Designing a minibinder against Salmonella typhimurium tRNA-acetylating toxin 1

Target, tRNA-acetylating toxin 1: MGRVTAPEPLSAFHQVAEFVSGEAVLDDWLKQKGLKNQALGAARTFVVCKKDTKQVAGFYSLATGSVNHTEATGNLRRNMPDPIPVIILARLAVDLSFHGKGLGADLLHDAVLRCYRVAENIGVRAIMVHALTEEAKNFYIHHGFKSSQTQQRTLFLRLPQ

Starting binder, 88 residues: SNEINKLFKEVVKQLGSIVNNSKDKTVKEKIEEVKKVIKKYKKNFSSSKLESIRLHIKIYGALFGEDEKKFKEFIKKIDSKEFRKVLQ

The two are predicted to dock like this:
Amino acid sequence: MGRVTAPEPLSAFHQVAEFVSGEAVLDDWLKQKGLKNQALGAARTFVVCKKDTKQVAGFYSLATGSVNHTEATGNLRRNMPDPIPVIILARLAVDLSFHGKGLGADLLHDAVLRCYRVAENIGVRAIMVHALTEEAKNFYIHHGFKSSQTQQRTLFLRLPQ
Amino acid sequence: SNEINKLFKEVVKQLGSIVNNSKDKTVKEKIEEVKKVIKKYKKNFSSSKLESIRLHIKIYGALFGEDEKKFKEFIKKIDSKEFRKVLQ
């Protein structure tokens, strides 16, 4: 991330007005909902900014979620309550000016490392994502996520126990 | 049922708000608020759903807590036998 700042929590000091990722639903969420959800604890958003600025170049959001035992198999549900708590990687987006530079992979890596720290302390077994597109699905598969057999574009990454 | 699942989500959201909201509150105050919510709704849920709620509270603390010393104190209390008795 030499051209961007280190990941940090979204705050009111971050400039989001010109953020354009190519997915309007993600852009609009960052601009209209990000700070509100941060304050409510409904999602935790982390941003990277263009170096030496507060202009957001990329972001991801984490949230909590659940998987019912009826939808889970094998080791995911063994010795877990019903529903099974998971971490959702709810959103990940990179500004168009930073596409093709590996920033999406860097953001995913930061998200996964943050989730590993959570798993060490509390026994969460998986990160879940819902990919908006087949391109996004292939991105997550490339980084070790496994497709759900029953839900289109739902993927999981198992976390170390 | 659909109604119990909706209530579960609402209770988890309410508990997450308690954990996230309040640089002003002590760990003791947050725990008492959490206990109050759990006691209000615990007869609506199976023991498994109550354990899932307890784990959700811990996830909220890990993802959204900012004071590491307070977070560790909070988790220790959530894992305690005294707290687990509230779920029974």

The binder lays its third helix across target strands bearing Leu62, Thr64 and Pro85. Around them, the target presents a loop from Pro81 to Pro83, a helix carrying Val118 and Ile122, and a stretch from Gly41 to Arg44. All structures and changes in binding here come from computation, not experiment. Each variant is compared with the reference, the best design up to that point.

1. What happens with H56I and Y60I together? The variant is predicted to bind better and becomes the reference. In the binder's third helix, His56 hydrogen-bonds to target Ser66 and the Gly65 backbone. Ile56 gives up those bonds but still rests on target Pro85, while binder Ile60 takes over the tyrosine's contact with target Thr64. Compact nonpolar side chains may suit this strand surface, though neither mutation can be credited alone.

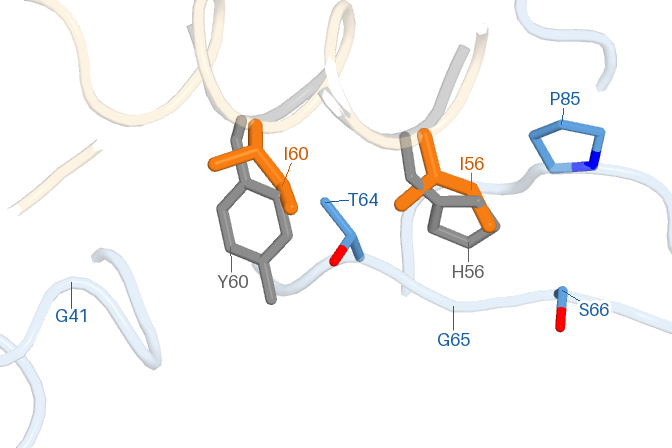
H56I and Y60I, with old side chains in gray, new ones in orange, and target Gly41, Thr64, Gly65, Ser66 and Pro85 in blue. Throughout, dashed lines are the polar contacts of just the one model drawn; a bond that most other predictions lack is treated as absent in the text.

2. How does F8Y, in the first helix, fare? It is predicted to be strongly deleterious. Binder Phe8 lies against target Pro83, whereas the tyrosine variant cannot be placed reliably on the target. The mutation adds only a hydroxyl, and no trustworthy contacts are available to explain the loss.

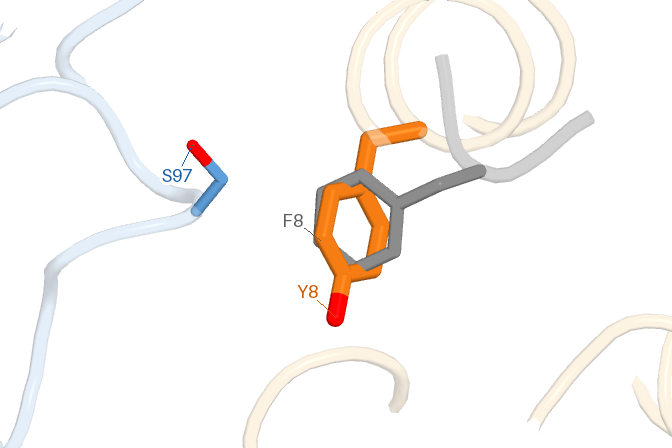
F8Y, with the old binder laid onto the new pose and target Ser97 drawn.

3. Does K77Y, in the fourth helix, make a difference? It is predicted to boost binding slightly and is carried forward. Neither the lysine nor the tyrosine keeps a steady hold on the target, so the contacts leave this small gain unexplained.

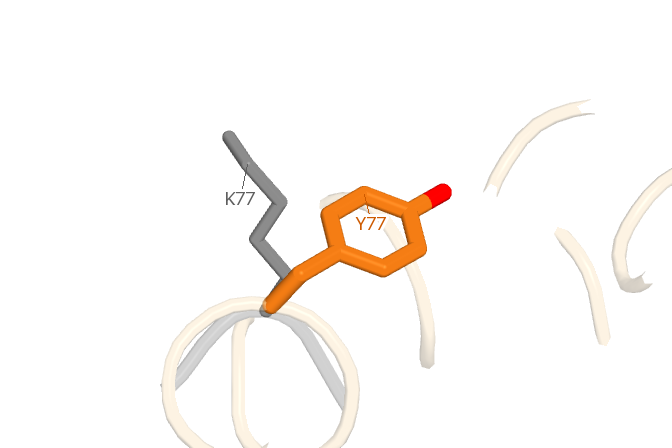
K77Y, with no target residue near enough to be drawn.

4. What comes of pairing F8Y with A62F? The pair is predicted to be neutral, and the reference stands. Binder Ala62 touches target Val118, and the larger phenylalanine reaches target Arg114 as well. Binder Tyr8 here keeps the contact with target Pro83, so tyrosine can fit at this position. The two effects could be small or could cancel.

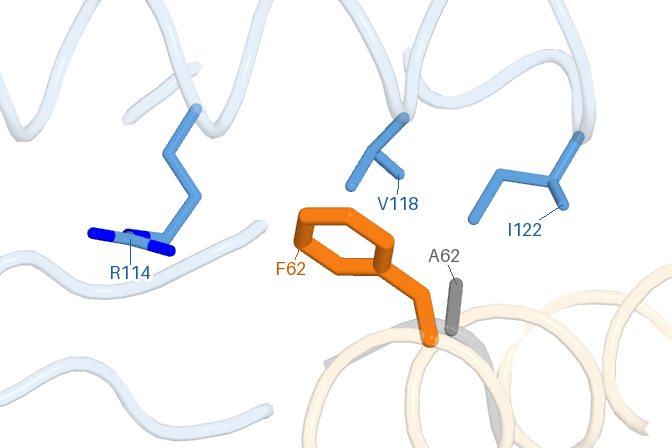
A62F beside target Arg114, Val118 and Ile122.

5. And if A62F comes with V34I? This variant is predicted to bind better, and both mutations enter the reference. Where alanine meets only target Val118, binder Phe62 now lies among target Ile87, Arg114, Cys115, Val118 and Ile122. Binder position 34, in the second helix, has no lasting target contact before or after. Filling a largely nonpolar pocket is a plausible source of the gain, but A62F is not tested alone, and Ile34 may contribute indirectly.

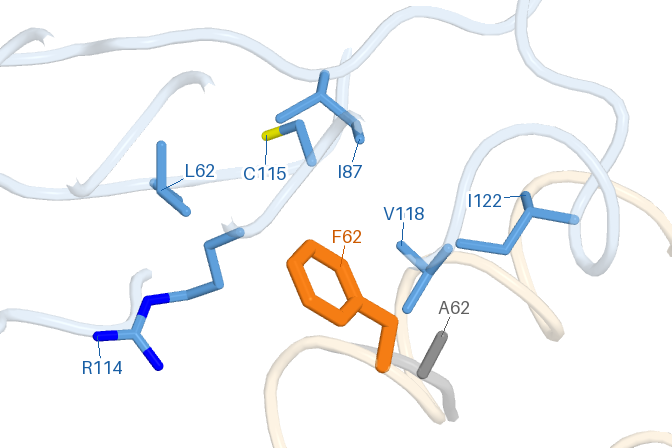
A62F among target Leu62, Ile87, Arg114, Cys115, Val118 and Ile122.

6. What does F64W do, late in the third helix? It is predicted to diminish binding. Binder Phe64 sits against target Gly41, Ala43 and Arg44, while tryptophan only grazes that arginine. Small residues such as glycine and alanine let a flat ring approach the backbone, and the bulkier indole apparently cannot settle in the same way.

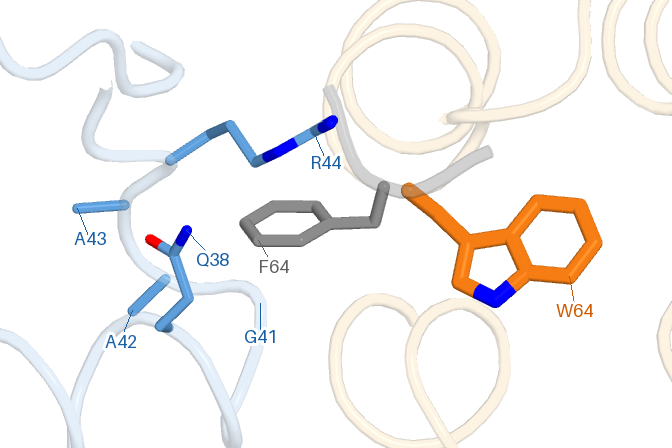
F64W with target Gln38, Gly41, Ala42, Ala43 and Arg44.

7. How about the same exchange two residues earlier, F62W? Predicted binding is essentially unchanged, so phenylalanine stays. Tryptophan keeps the same pocket partners and adds target Leu62, while binder Asn20 loses its contacts with target Gln38, Ala39 and Gly41. The pocket seems to accept a larger ring without any net reward.

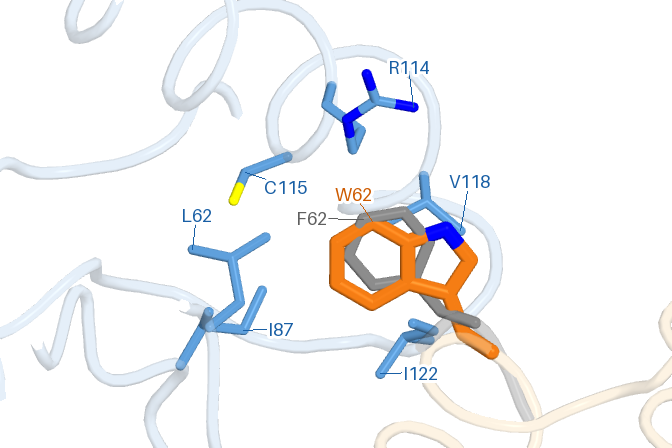
F62W among target Leu62, Ile87, Arg114, Cys115, Val118 and Ile122.

8. What is the effect of N20V, in the first helix? It is predicted to be neutral and is not kept. Binder Asn20 hydrogen-bonds to the backbone of target Gln38 and Ala39 and touches Gly41. Valine retains only the glycine contact, while a backbone hydrogen bond appears between binder Ser17 and target Leu40. The asparagine's bonds therefore look replaceable.

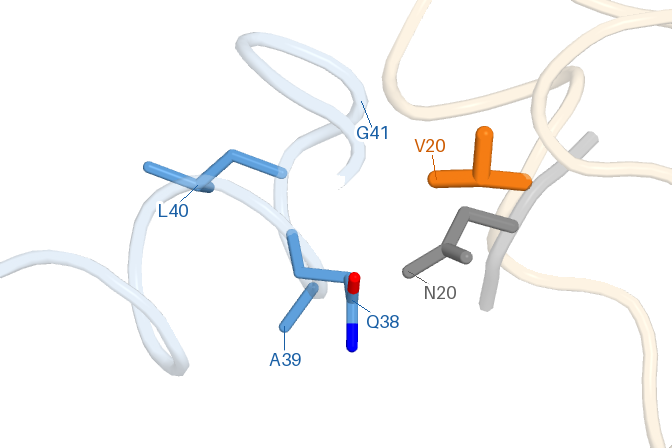
N20V next to target Gln38, Ala39, Leu40 and Gly41.

9. What follows from combining F8Y and I57L? The variant is predicted to bind far worse. In the reference, binder Phe8 meets target Pro83, and binder Ile57, in the third helix, makes no steady target contact. After the mutations, no dependable bound arrangement emerges. Leucine might disturb the binder's own packing, but the loss cannot be assigned to either change.

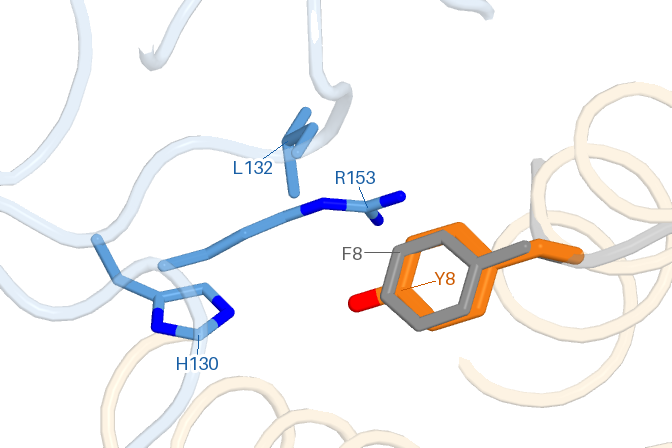
F8Y, with the old binder superimposed on the new pose and target His130, Leu132 and Arg153 drawn.

10. How does F8Y behave alongside K81E? The combination is predicted to leave binding about the same and is set aside. Binder Tyr8 rests on target Pro83 as phenylalanine does. Binder position 81, in the fifth helix, does not engage the target with either charge, which is consistent with the lack of change.

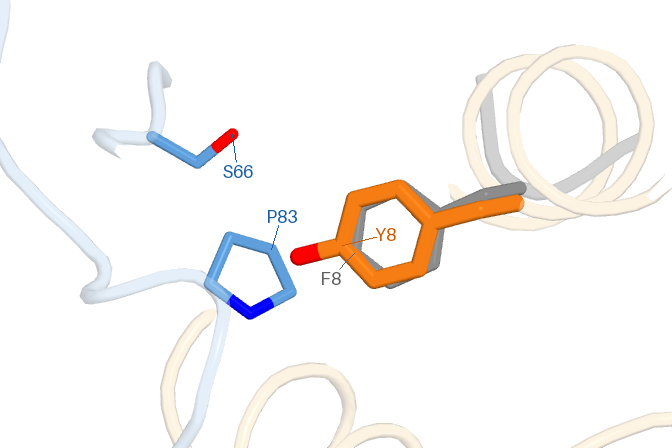
F8Y near target Ser66 and Pro83.

11. Does N21D, in the loop after the first helix, matter? It is predicted to be neutral, and the reference is unchanged. Binder Asn21 only brushes target Ala39, and aspartate makes no persistent contact. There is probably little to lose at this edge of the interface.

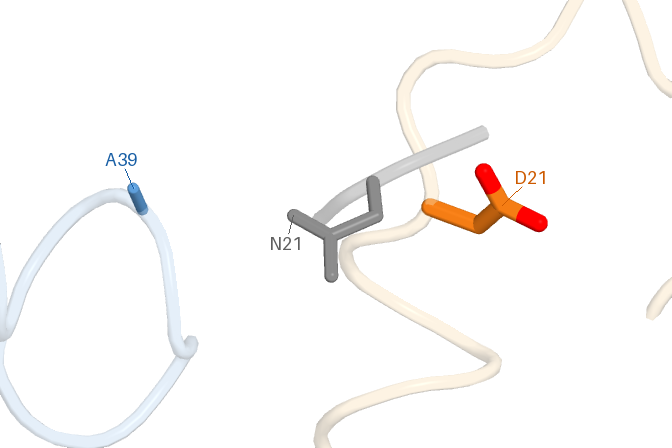
N21D with target Ala39.

12. What about K58F, in the third helix? It is predicted to diminish binding sharply. Binder Lys58 lies along target Ile122 and hydrogen-bonds to the backbone of target Asn121 and Ile122, at the end of a helix. Phenylalanine still touches that isoleucine but cannot make the bonds, and binder Phe62 loses target Ile87, Cys115 and Ile122. Exposed carbonyls at a helix end generally suit a positive donor, and the new ring may also displace its neighbor from the pocket.

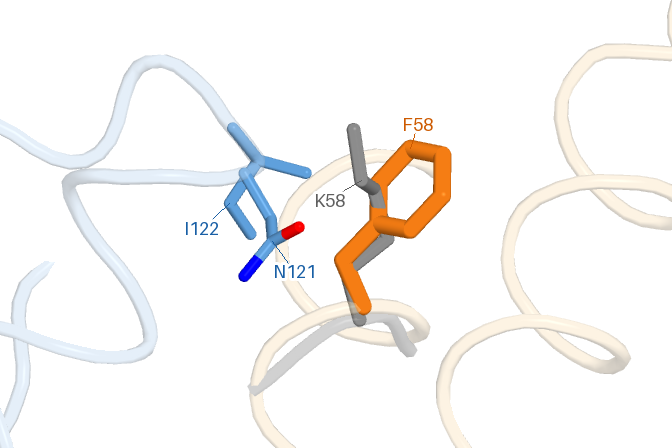
K58F beside target Asn121 and Ile122.

13. Where do L55T and I60S lead? Together they are predicted to be severely deleterious. Binder Leu55 spans target Pro81 and Pro85, while binder Ile60 makes only light contact with target Thr64. With smaller, polar residues at both positions, the binder has no convincing placement. Lost nonpolar packing on the prolines is a reasonable suspect, although the two mutations are not separated.

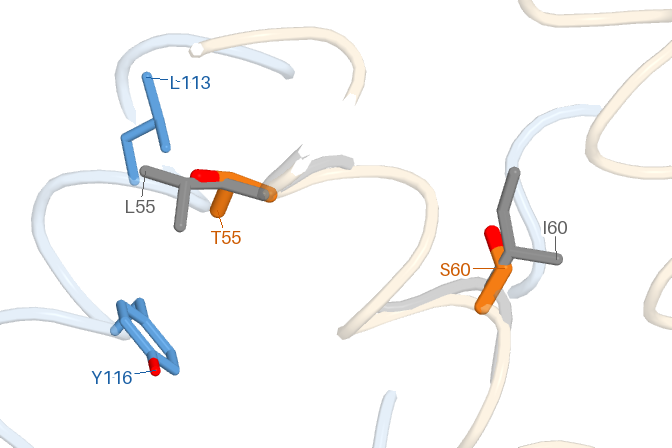
L55T and I60S, with the old binder laid onto the new pose and target Leu113 and Tyr116 drawn.

14. What results when F8Y is joined by K69E? The pair is predicted to be slightly beneficial and is adopted. Binder Tyr8 preserves the contact with target Pro83, and binder position 69, in the fourth helix, has no stable target partner as lysine or glutamate. The contacts do not explain the gain, and the mixed results with F8Y give no grounds for crediting tyrosine itself.

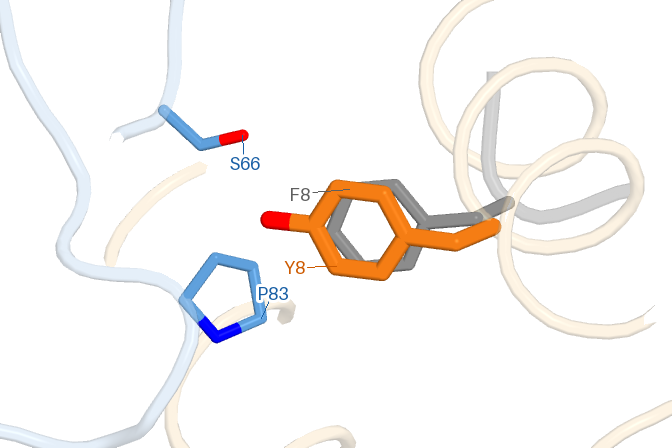
F8Y with target Ser66 and Pro83.

15. How does the binder respond to I59S with F71V? It is predicted to bind much worse. Binder Ile59 sits centrally, against target Thr64, Pro85, Val86, Ile87 and Val124, and binder Phe71 reaches from the fourth helix to target Val118 and Ile122. The variant finds no reliable position on the target. Both mutations remove nonpolar bulk from the interface, so either or both could be responsible.

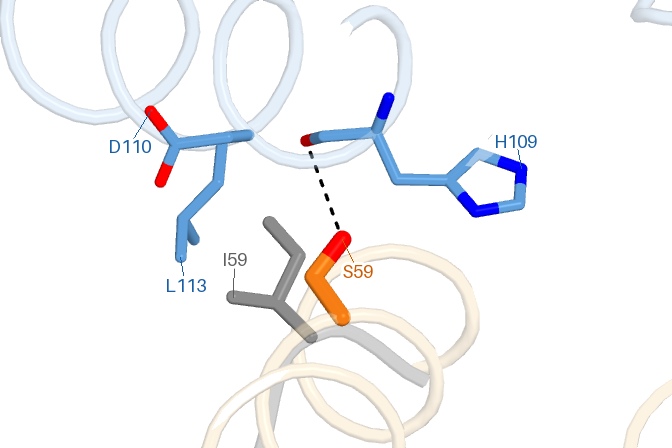
I59S, with the old binder superimposed on the new pose and target His109, Asp110 and Leu113 drawn.

16. What do I60A and I75K do together? A large drop in binding is predicted, and the reference stays. Binder position 60 skims target Thr64 before and after. In the fourth helix, binder Ile75 lightly touches target Asn121 and Ile122, and lysine only the former. Elsewhere, binder Lys58 loses its bond to target Asn121, and binder Ile59 leaves target Pro85. Such faint direct contacts hardly explain the drop; one or both replaced isoleucines may instead support the surrounding interface.

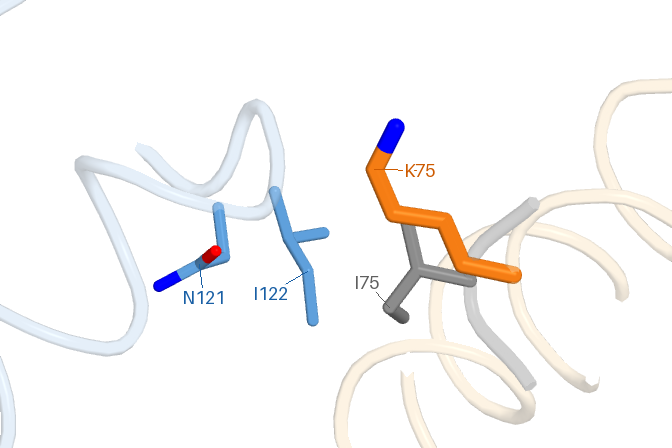
I75K near target Asn121 and Ile122.

The best design overall is variant 14, which carries F8Y, V34I, H56I, Y60I, A62F, K69E and K77Y and is predicted to bind far better than the start.

Its sequence: SNEINKLYKEVVKQLGSIVNNSKDKTVKEKIEEIKKVIKKYKKNFSSSKLESIRLIIKIIGFLFGEDEEKFKEFIKYIDSKEFRKVLQ

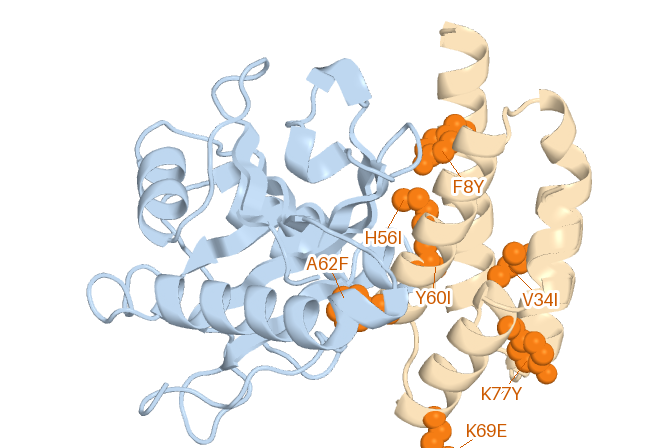
The whole final complex, with the target in pale blue, the binder in pale orange, and side chains that differ from the start as orange spheres.

For this target, the predictions favor a largely nonpolar face on the binder's third helix. Aliphatic side chains at binder positions 55, 56, 59 and 63 cover target Pro81 and the strands around Pro85, Thr64 and Leu62. An aromatic ring at binder position 62, phenylalanine or tryptophan, fills the pocket between target Ile87 and Val118, with binder Phe71 alongside. Binder position 64 does better with phenylalanine than with tryptophan, and position 58 with a lysine able to bond to the target backbone than with phenylalanine.

At the rim, binder Ser48 and Ser52 bond to the backbone of the target's proline loop, though their importance is untested. Binder positions 20 and 21 tolerate the changes tried, while tyrosine at position 8 gives inconsistent results. The predictions argue against making the binder's nonpolar residues smaller or more polar at positions 55, 59, 60, 71 and 75, with the caution that this evidence comes entirely from paired mutations.